# Side-chain replacements in a nanobody directed at a Haladaptatus beta-helix protein

The starting design is a 126-residue nanobody modelled against a right-handed parallel beta-helix repeat-containing protein from an unclassified Haladaptatus. The target sequence may represent one domain of that protein. All structures and effects on binding described here are computed, not measured, and may be mistaken.

Target: MISSPGTYHITQDIQGGQLAKSCITINASHVTLNGRDHIIIGRGVTDSTAILIQNRMGITDVSVNSVRIRRWNRGVHIVNASQVTVQNVDAWLNAEGVTVWNSSEIKIVGGRLTRNLIGLVVDDSSSQIAVSKAHIEQNQINVDWAYNRSETKTTSNS

Starting design: QVQLVESGGGPVEAGGSLRLSCAASGRTDTILLMAWFRQAPGKEREFLSVLLTFRDYPSIADSVKGRFTMSRDPAKITVYLQMNGLKPEDTAVYYCAAPGPGSTFSDLNENGFADWGQGTQVTVSS

Predicted structure:
């Protein structure tokens, strides 16, 4: 669990356990997580999450960079957060690649969300979701979202 | 094991509506998601929608978004597919499915779903 501000690094590949819970939980603001291109491999357990960003009091200013994620119910799950950047994250063979719930000012920059059941999930209470230079393709559903009427963003799939 | 039974199919005129049901029985306490598929004659099976039990809303494939929606009876493991604005190209056998024990949810083709109903025919006439 990452419970204080700072820059954190993944230093080796990670195999998830058999429990329906998160592998890495970020419950503090002002956190940078550098994956260093390591892989976080789950066991396909329902309700499991590779990287959870959540605190009941809210979270702001978090980045998750350069990590590879497969075989989770949710790859990156962002909850009650703002100003979150998911950069150069590769997520494949998950049920949901990146899931955004009740959050705002979320940027997905680069990386690949491919061959998931759902690439990107955005609930209808979330807003200001920007996707640039990310490949969100070859999922059963590439993006499942509801934008509110005050926000419209163009995705880049190159 | 889980048994899935679809119902509610049949003939319908173009522009009409149908509501399909999928009733689950057996060891239903382990079902964490259910999905709808369809297969038209001579075509590959097509994913339509999924409802994960921990989510309040379904995810719907782009090809039918705006016309089809999925829901669940909160008291039972029964899911529904509401189909509006039906077109002749919606003619197919409709299946519900659930992942089996030990399957990963990451496999988006039919190999990741172990429990299938027998299907219900929907025929849309012009």
């Amino acid at each position: 669990m990452i419970s204080s501000p700072g820059t954190y690094h993944i230093t080796q590949d990670i195999q998830g356990g058999q429990l329906a819970k998160s592998c890495i939980t970020i419950n503090a603001s002002h956190v940078t997580l550098n994956g260093r291109d390591h892989i976080i491999i789950g066991r396909g357990v329902t309700d499991s999450t590779a990287i959870l960003i959540q605190n009941r009091m809210g979270i702001t200013d978090v980045s998750v960079n350069s990590v590879r994620i497969r075989r989770w119910n949710r790859g990156v799950h962002i909850v009650n957060a703002s100003q979150v950047t998911v950069q150069n994250v590769d997520a494949w063979l998950n049920a949901e690649g990146v899931t955004v719930w009740n959050s705002s000012e979320i940027k997905i920059v680069g990386g690949r969300l491919t061959r998931n059941l759902i690439g990107l999930v955005v609930d209808d209470s979330s807003s200001q979701i920007a996707v640039s230079k990310a490949h969100i393709e070859q999922n059963q559903i590439n993006v499942d979202w509801a934008y509110n009427r005050s926000e419209t963003k163009t995705t880049s799939n190159s | 094991q889980v048994q899935l039974v679809e119902s509610g199919g049949g003939p319908v005129e173009a522009g009409g509506s149908l509501r399909l049901s999928c009733a689950a029985s057996g060891r239903t306490d382990t079902i964490l998601l259910m999905a709808w598929f369809r297969q038209a004659p001579g075509k590959e099976r097509e994913f339509l929608s999924v409802l994960l039990t921990f989510r309040d809303y379904p995810s719907i494939a782009d090809s039918v978004k705006g016309r089809f929606t999925m829901s669940r009876d909160p008291a039972k493991i029964t899911v529904y597919l509401q189909m509006n604005g039906l077109k002749p190209e919606d003619t197919a056998v409709y299946y519900c499915a659930a992942p089996g024990p030990g399957s990963t949810f990451s496999d988006l083709n039919e190999n990741g779903f172990a429990d299938w109903g027998q299907g219900t025919q929907v025929t849309v006439s012009s």

Residues are numbered sequentially along each chain, without an antibody numbering scheme. The binder lies across loops and strands of the target. In its CDR2, Arg55 forms salt bridges with target Glu96 and Asp144, Ser59 hydrogen-bonds to that aspartate, and Phe54 rests against target Asn73 and Arg74. Framework Lys65 also pairs with Asp144. Binder Phe47, Val50 and Leu108 gather around target Leu117, while binder Leu32 and Phe105 meet target Thr46. Each variant is built from the running best, initially this design, and compared with it.

1. Isoleucine is put in place of binder Arg55, the salt-bridge partner of target Glu96 and Asp144. The calculation disfavors the variant and finds no reliable placement for it. A branched hydrocarbon cannot pair with carboxylates, so the loss of charge beside these acids is the likely cause.

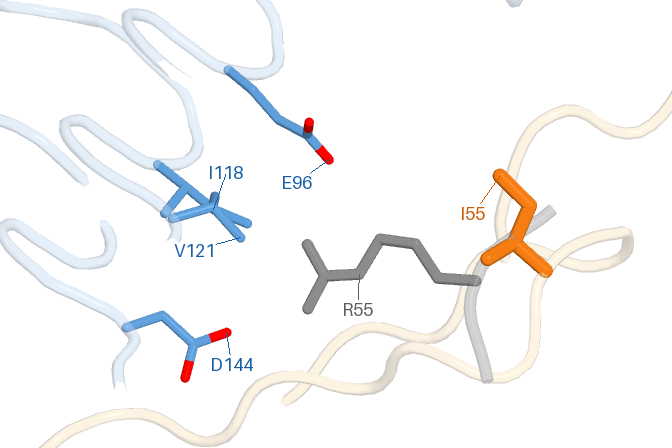
Isoleucine in place of binder Arg55 near target Glu96 and Asp144, with the old side chain in gray, the new one in orange and target residues in blue. Here and below, any dashes link polar atoms that lie close in one sampled model; the text goes by what most predictions agree on, which may be fewer bonds.

2. This variant has arginine in place of Ser106, a CDR3 residue lying against target Leu93. The replacement is predicted to destabilize the complex. The binding geometry becomes uncertain, but repulsion is a plausible explanation, since target Arg71 is nearby.

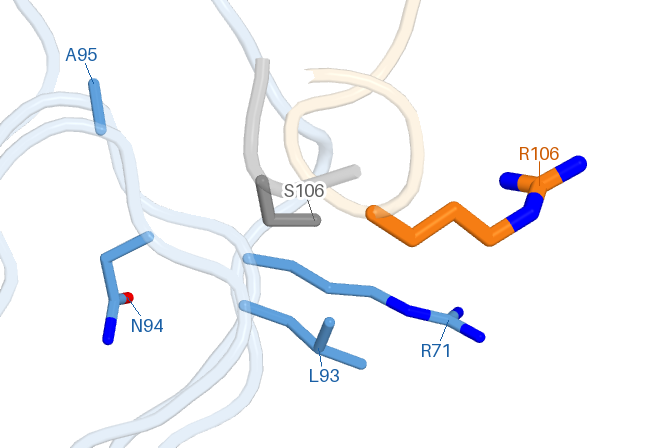
Arginine in place of binder Ser106, with target Arg71, Leu93, Asn94 and Ala95.

3. Binder Ser59 sits against target Ile118 and hydrogen-bonds to Asp144. With tyrosine in its place, the design is disfavored by the calculation. No dependable model of the complex emerges. Although tyrosine also has a hydroxyl, its ring probably needs too much room and carries that group beyond the position serine reaches.

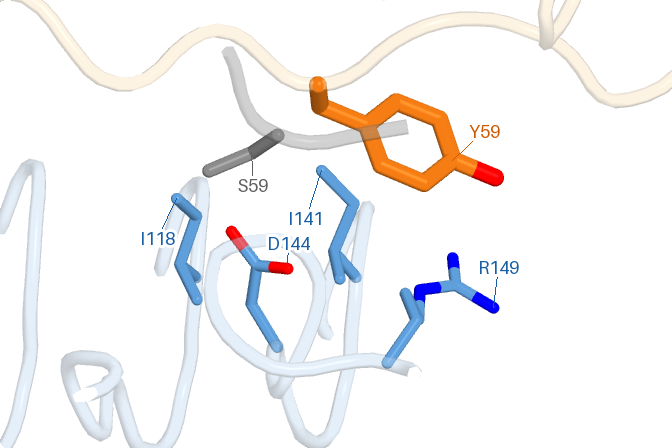
Tyrosine in place of binder Ser59, with target Ile118, Ile141, Asp144 and Arg149.

4. Proline is introduced in place of CDR2 Leu52, which only grazes target Asn73 and Glu96. The predicted effect is to destabilize the complex, and the binder's position is left unresolved. Such faint contacts hardly explain the result. Proline may instead distort the loop leading to binder Phe54 and Arg55.

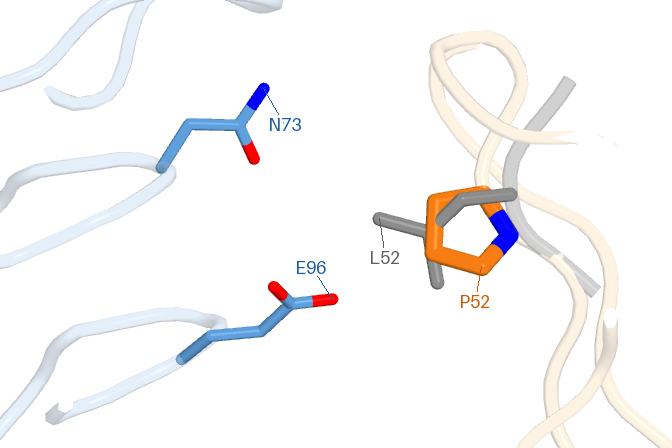
Proline in place of binder Leu52, with target Asn73 and Glu96.

5. The variant carries arginine in place of CDR2 Tyr57, which is in marginal contact with target Val121, Asp123 and Asp144. It is favored by the calculation and becomes the running best. Arg57 forms a salt bridge with Asp144 and lies against target Ala146, while binder Phe105 gains contact with target Asn94. A long, positive side chain appears to suit this acidic patch better than the aromatic ring does.

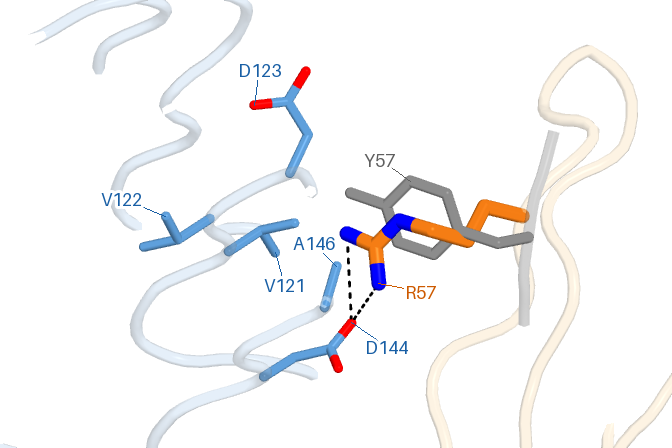
Arginine in place of binder Tyr57, with target Val121, Asp123, Asp144 and Ala146.

6. Glutamate is tried in place of binder Ser106, which in the running best just brushes target Leu93. This replacement is predicted to stabilize the complex and is carried forward along with Arg57. Glu106 lies along target Arg71 and forms a salt bridge with it. Charge complementarity would account for both this gain and the earlier loss with arginine at the same position.

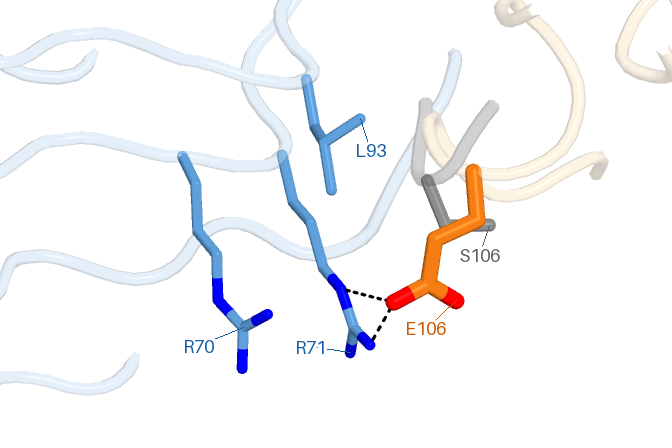
Glutamate in place of binder Ser106, with target Arg70, Arg71 and Leu93.

7. CDR3 Ser103 skims target Gly44 and Val45, and the variant has threonine in its place. The calculation disfavors the change. Thr103 retains a faint contact with Gly44 and none with Val45. The added methyl group finds no evident partner, but the contacts give no clear reason for the loss.

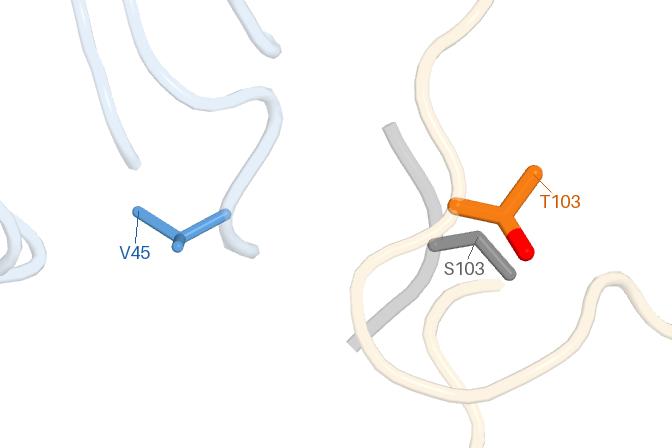
Threonine in place of binder Ser103, with target Val45.

8. Tryptophan is put in place of binder Arg55, which still bridges target Glu96 and Asp144. The variant is predicted to destabilize the complex. The indole makes only glancing contact with target Glu96, Thr99, Trp101 and Val121, and the salt bridges are gone. As with isoleucine, hydrophobic bulk seems a poor substitute for positive charge.

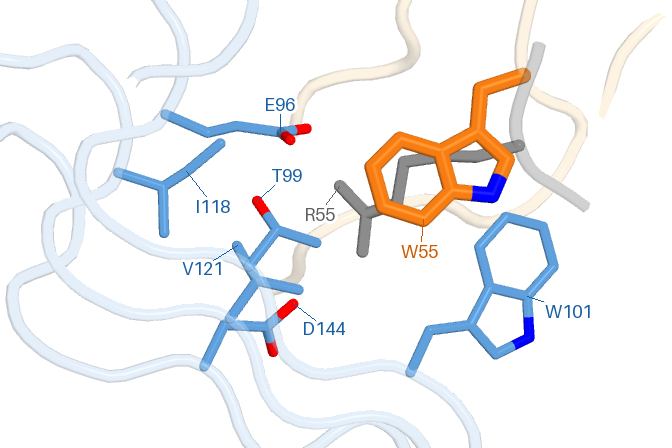
Tryptophan in place of binder Arg55, with target Glu96, Thr99, Trp101, Val121 and Asp144.

9. The replacement is glycine in place of CDR2 Val50, which rests on target Leu117 and Ile118. The calculation strongly disfavors it and cannot position the binder with confidence. Removing the side chain probably leaves a gap over this hydrophobic patch, and the flexibility of glycine may also loosen the base of CDR2.

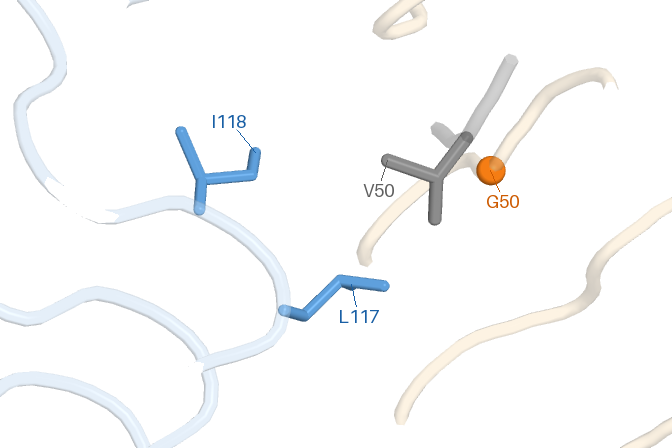
Glycine in place of binder Val50, with target Leu117 and Ile118.

10. This variant combines aspartate in place of binder Pro58, valine in place of Phe105 and glutamate in place of Leu108. Phe105 lies against target Gly44, Val45, Asn73 and Ala95, whereas Pro58 only grazes target Asp144 and Leu108 target Ala95. Together the replacements are predicted to destabilize the complex severely, and no trustworthy arrangement is found. Lost aromatic packing, an acid beside Asp144 and a charge near target Leu117 could each contribute, but their effects cannot be separated.

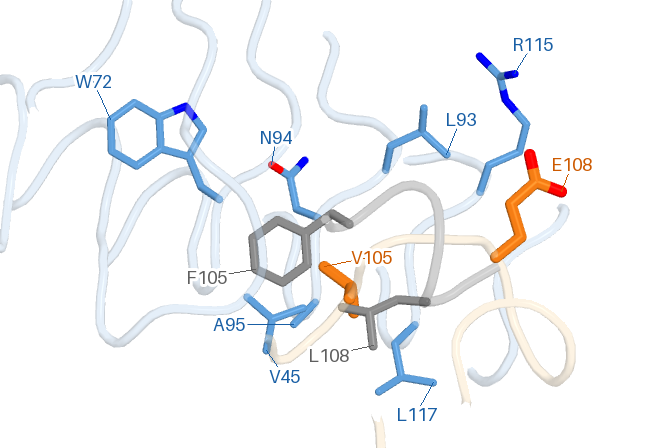
Valine in place of binder Phe105 and glutamate in place of Leu108, with target Val45, Leu93, Ala95, Arg115 and Leu117.

11. Leucine is placed at binder position 106, in place of the glutamate paired with target Arg71. The variant is disfavored by the calculation. Leu106 settles against target Leu93, but this hydrophobic contact apparently does not repay the lost salt bridge. Of the side chains tried here, the acidic one fares best.

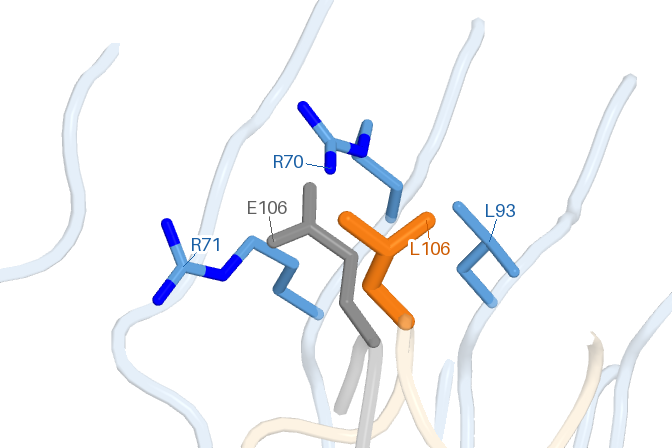
Leucine in place of binder Glu106, with target Arg70, Arg71 and Leu93.

12. Binder Arg57 pairs with target Asp144, hydrogen-bonds to the backbone of Val122 and lies against Ala146. Methionine in its place is predicted to destabilize the complex. Met57 keeps no persistent contact with the target. Because methionine is also long and flexible, the advantage of arginine probably lies in its charged, hydrogen-bonding tip.

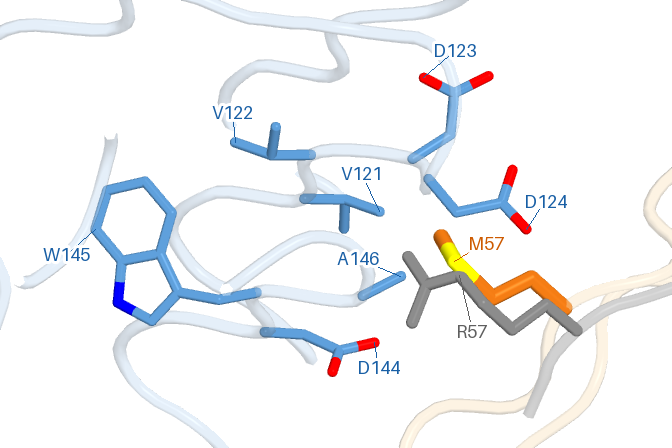
Methionine in place of binder Arg57, with target Val122, Asp123, Asp144 and Ala146.

13. The variant has aspartate in place of binder Leu108, whose contact with target Ala95 is slight. The calculation disfavors it by a wide margin. Asp108 has no stable partner on the target, and binder Phe105 loses its contact with target Gly44. The cost may come from holding a carboxylate near the hydrophobic Leu117 patch, or from a shift in CDR3. The glutamate in variant 10 could have suffered similarly.

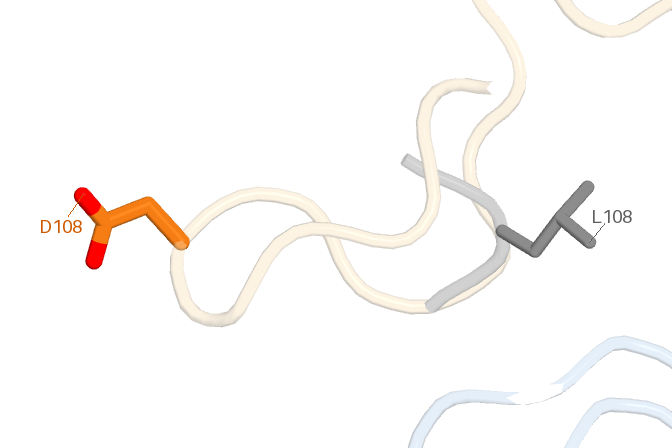
Close-up of aspartate in place of binder Leu108.

14. Arginine is introduced in place of binder Ser59, still against target Ile118 and hydrogen-bonded to Asp144. A large destabilization of the complex is predicted, with no well-defined binding geometry. Arginine could in principle pair with the aspartate, but this result and the one for tyrosine suggest that the position has room only for a small side chain.

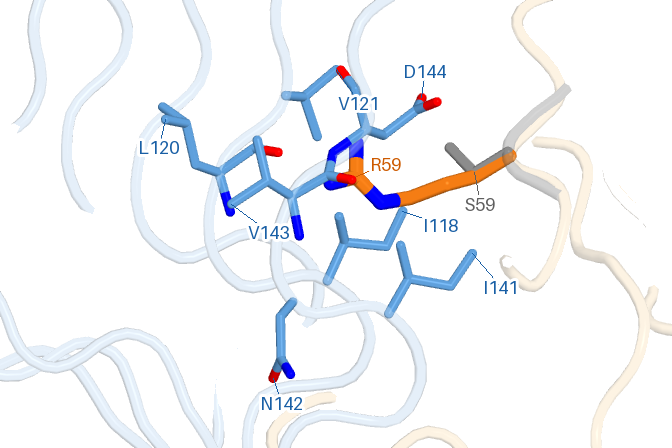
Arginine in place of binder Ser59, with target Ile118, Val121, Ile141 and Asp144.

15. Here the binder has lysine in place of Arg55, glycine in place of Thr104 and alanine in place of Leu108. Arg55 bridges target Glu96 and Asp144, while Thr104 lightly touches target Gly44 and Leu108 target Ala95. The predicted stability is essentially unchanged, and the running best is retained. Lys55 keeps the bridge to Glu96, and Gly104 has no lasting contact. Ala108 nestles against target Arg115 and Asn116, with a backbone hydrogen bond to Gln140, and binder Phe105 trades target Gly44 for Leu117. Preserving the charge at 55 may be enough, although gains and losses could be cancelling.

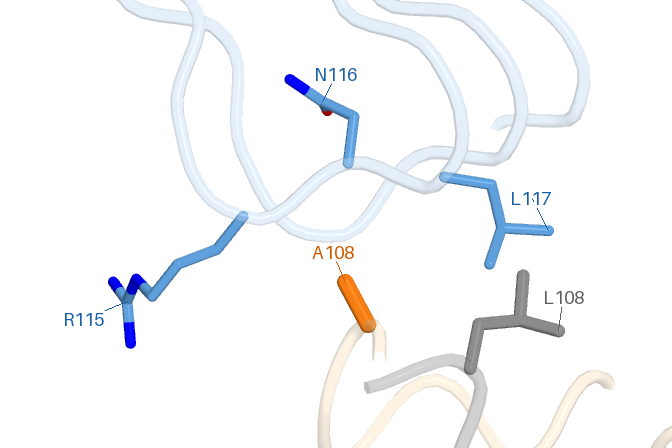
Alanine in place of binder Leu108, with target Arg115, Asn116 and Leu117.

16. This variant brings together tyrosine in place of binder Leu32, tyrosine in place of Phe54 and proline in place of Leu108. Leu32 rests on target Thr46, Phe54 on target Asp47, and Leu108 is marginally in reach of target Ala95. The calculation favors the combination, which becomes the running best. Tyr32 stays on Thr46. Tyr54 lies against target Asp47, Asn73, Arg74 and Glu96, hydrogen-bonding to Glu96 and to the backbone of Asn73. Pro108 fits against target Arg115, Asn116 and Leu117, with a backbone hydrogen bond to Gln140. The hydroxyl at 54 and the compact ring at 108 are both plausible contributors, but no replacement can be credited individually.

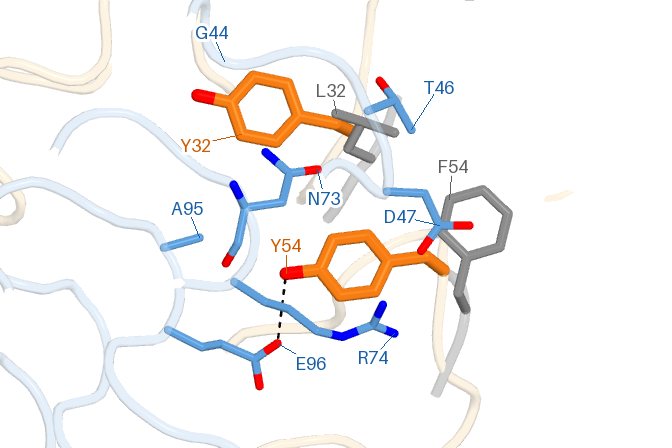
Tyrosines in place of binder Phe54 and Leu32, with target Thr46, Asp47, Asn73, Arg74 and Glu96.

17. Valine is put in place of binder Tyr54, which spans target Asp47, Asn73, Arg74 and Glu96. The replacement is predicted to destabilize the complex. Val54 scarcely reaches Arg74, and binder Glu106 loses a salt bridge it had made with target Arg70. Binder Leu33 and Val50 gain contacts with target Leu117 and Ile118, respectively, but these seem not to offset the missing ring and its hydrogen bonds.

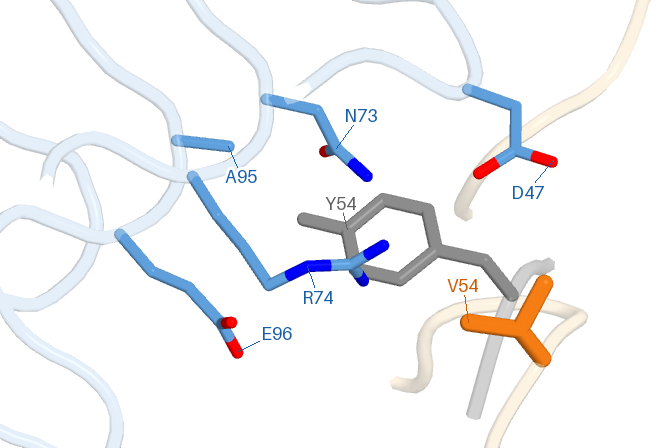
Valine in place of binder Tyr54, with target Asp47, Asn73, Arg74 and Glu96.

18. The variant has asparagine in place of binder Tyr54, the hydrogen-bond partner of target Asn73 and Glu96. It is disfavored by the calculation. Asn54 hydrogen-bonds to target Arg74 but lacks the broad packing of tyrosine. Binder Tyr32 and Val50 gain contacts with target Val45 and Ile118, yet binder Arg55 moves close to the like-charged Arg74, and binder Lys65 loses its hydrogen bond to the backbone of target Trp145. Polarity without the reach of the ring appears insufficient.

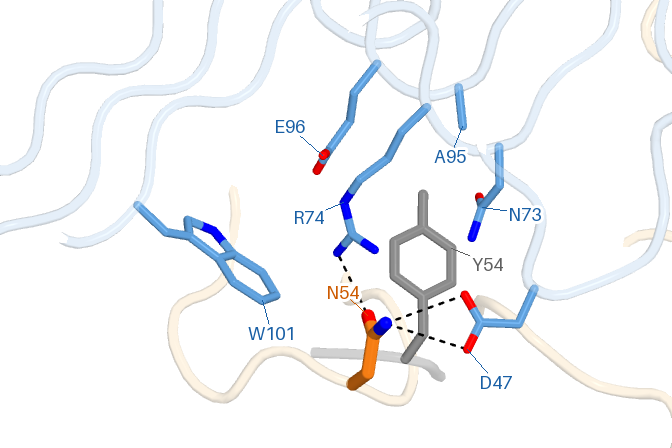
Asparagine in place of binder Tyr54, with target Asp47, Asn73, Arg74 and Glu96.

The best design overall is variant 16, which differs from the start by Tyr32, Tyr54, Arg57, Glu106 and Pro108. The calculation strongly favors it over the starting design, although confidence in its modelled interface is moderate.

Final design: QVQLVESGGGPVEAGGSLRLSCAASGRTDTIYLMAWFRQAPGKEREFLSVLLTYRDRPSIADSVKGRFTMSRDPAKITVYLQMNGLKPEDTAVYYCAAPGPGSTFEDPNENGFADWGQGTQVTVSS

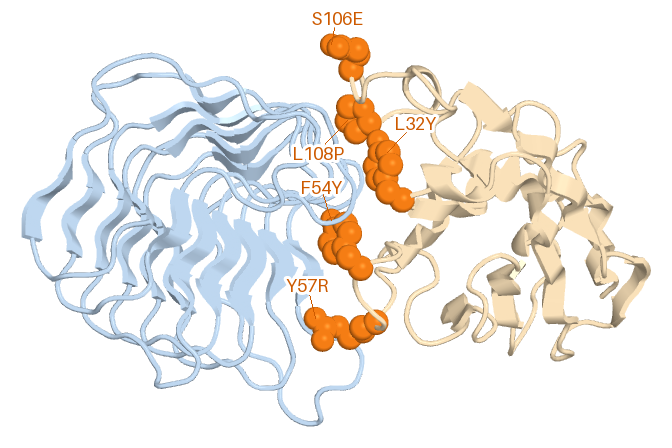
The whole final complex, with the target in pale blue, the binder in pale orange and the side chains that differ from the start as orange spheres.

Against this target, the predictions favor matching charge locally. The acidic patch around target Glu96 and Asp144 suits positive side chains at binder positions 55 and 57, supported by framework Lys65. In the final model Arg55 pairs with Glu96 and Lys65 with Asp144, but Arg57 is no longer among the main contacts, so its exact role is uncertain. Target Arg70 and Arg71 suit glutamate at binder position 106, whose partner shifts between them from model to model.

The predictions also favor a close fit in size. Binder position 54 does best with tyrosine, whose ring and hydroxyl together can engage target Asp47, Asn73, Arg74 and Glu96. Position 59 prefers the small serine, between target Ile118 and Asp144. Binder Val50 covers target Leu117, and a compact, uncharged residue at 108 fits against the target's Arg115 to Leu117 loop while hydrogen-bonding through the backbone to Gln140. Binder Tyr32, Phe47 and Phe105 supply further packing, though none is tested alone. The replacements to avoid, according to the calculation, are uncharged residues at 55 or 57, bulky ones at 59, short ones at 54, arginine or leucine at 106, an acid at 108, glycine at 50, proline at 52 and threonine at 103.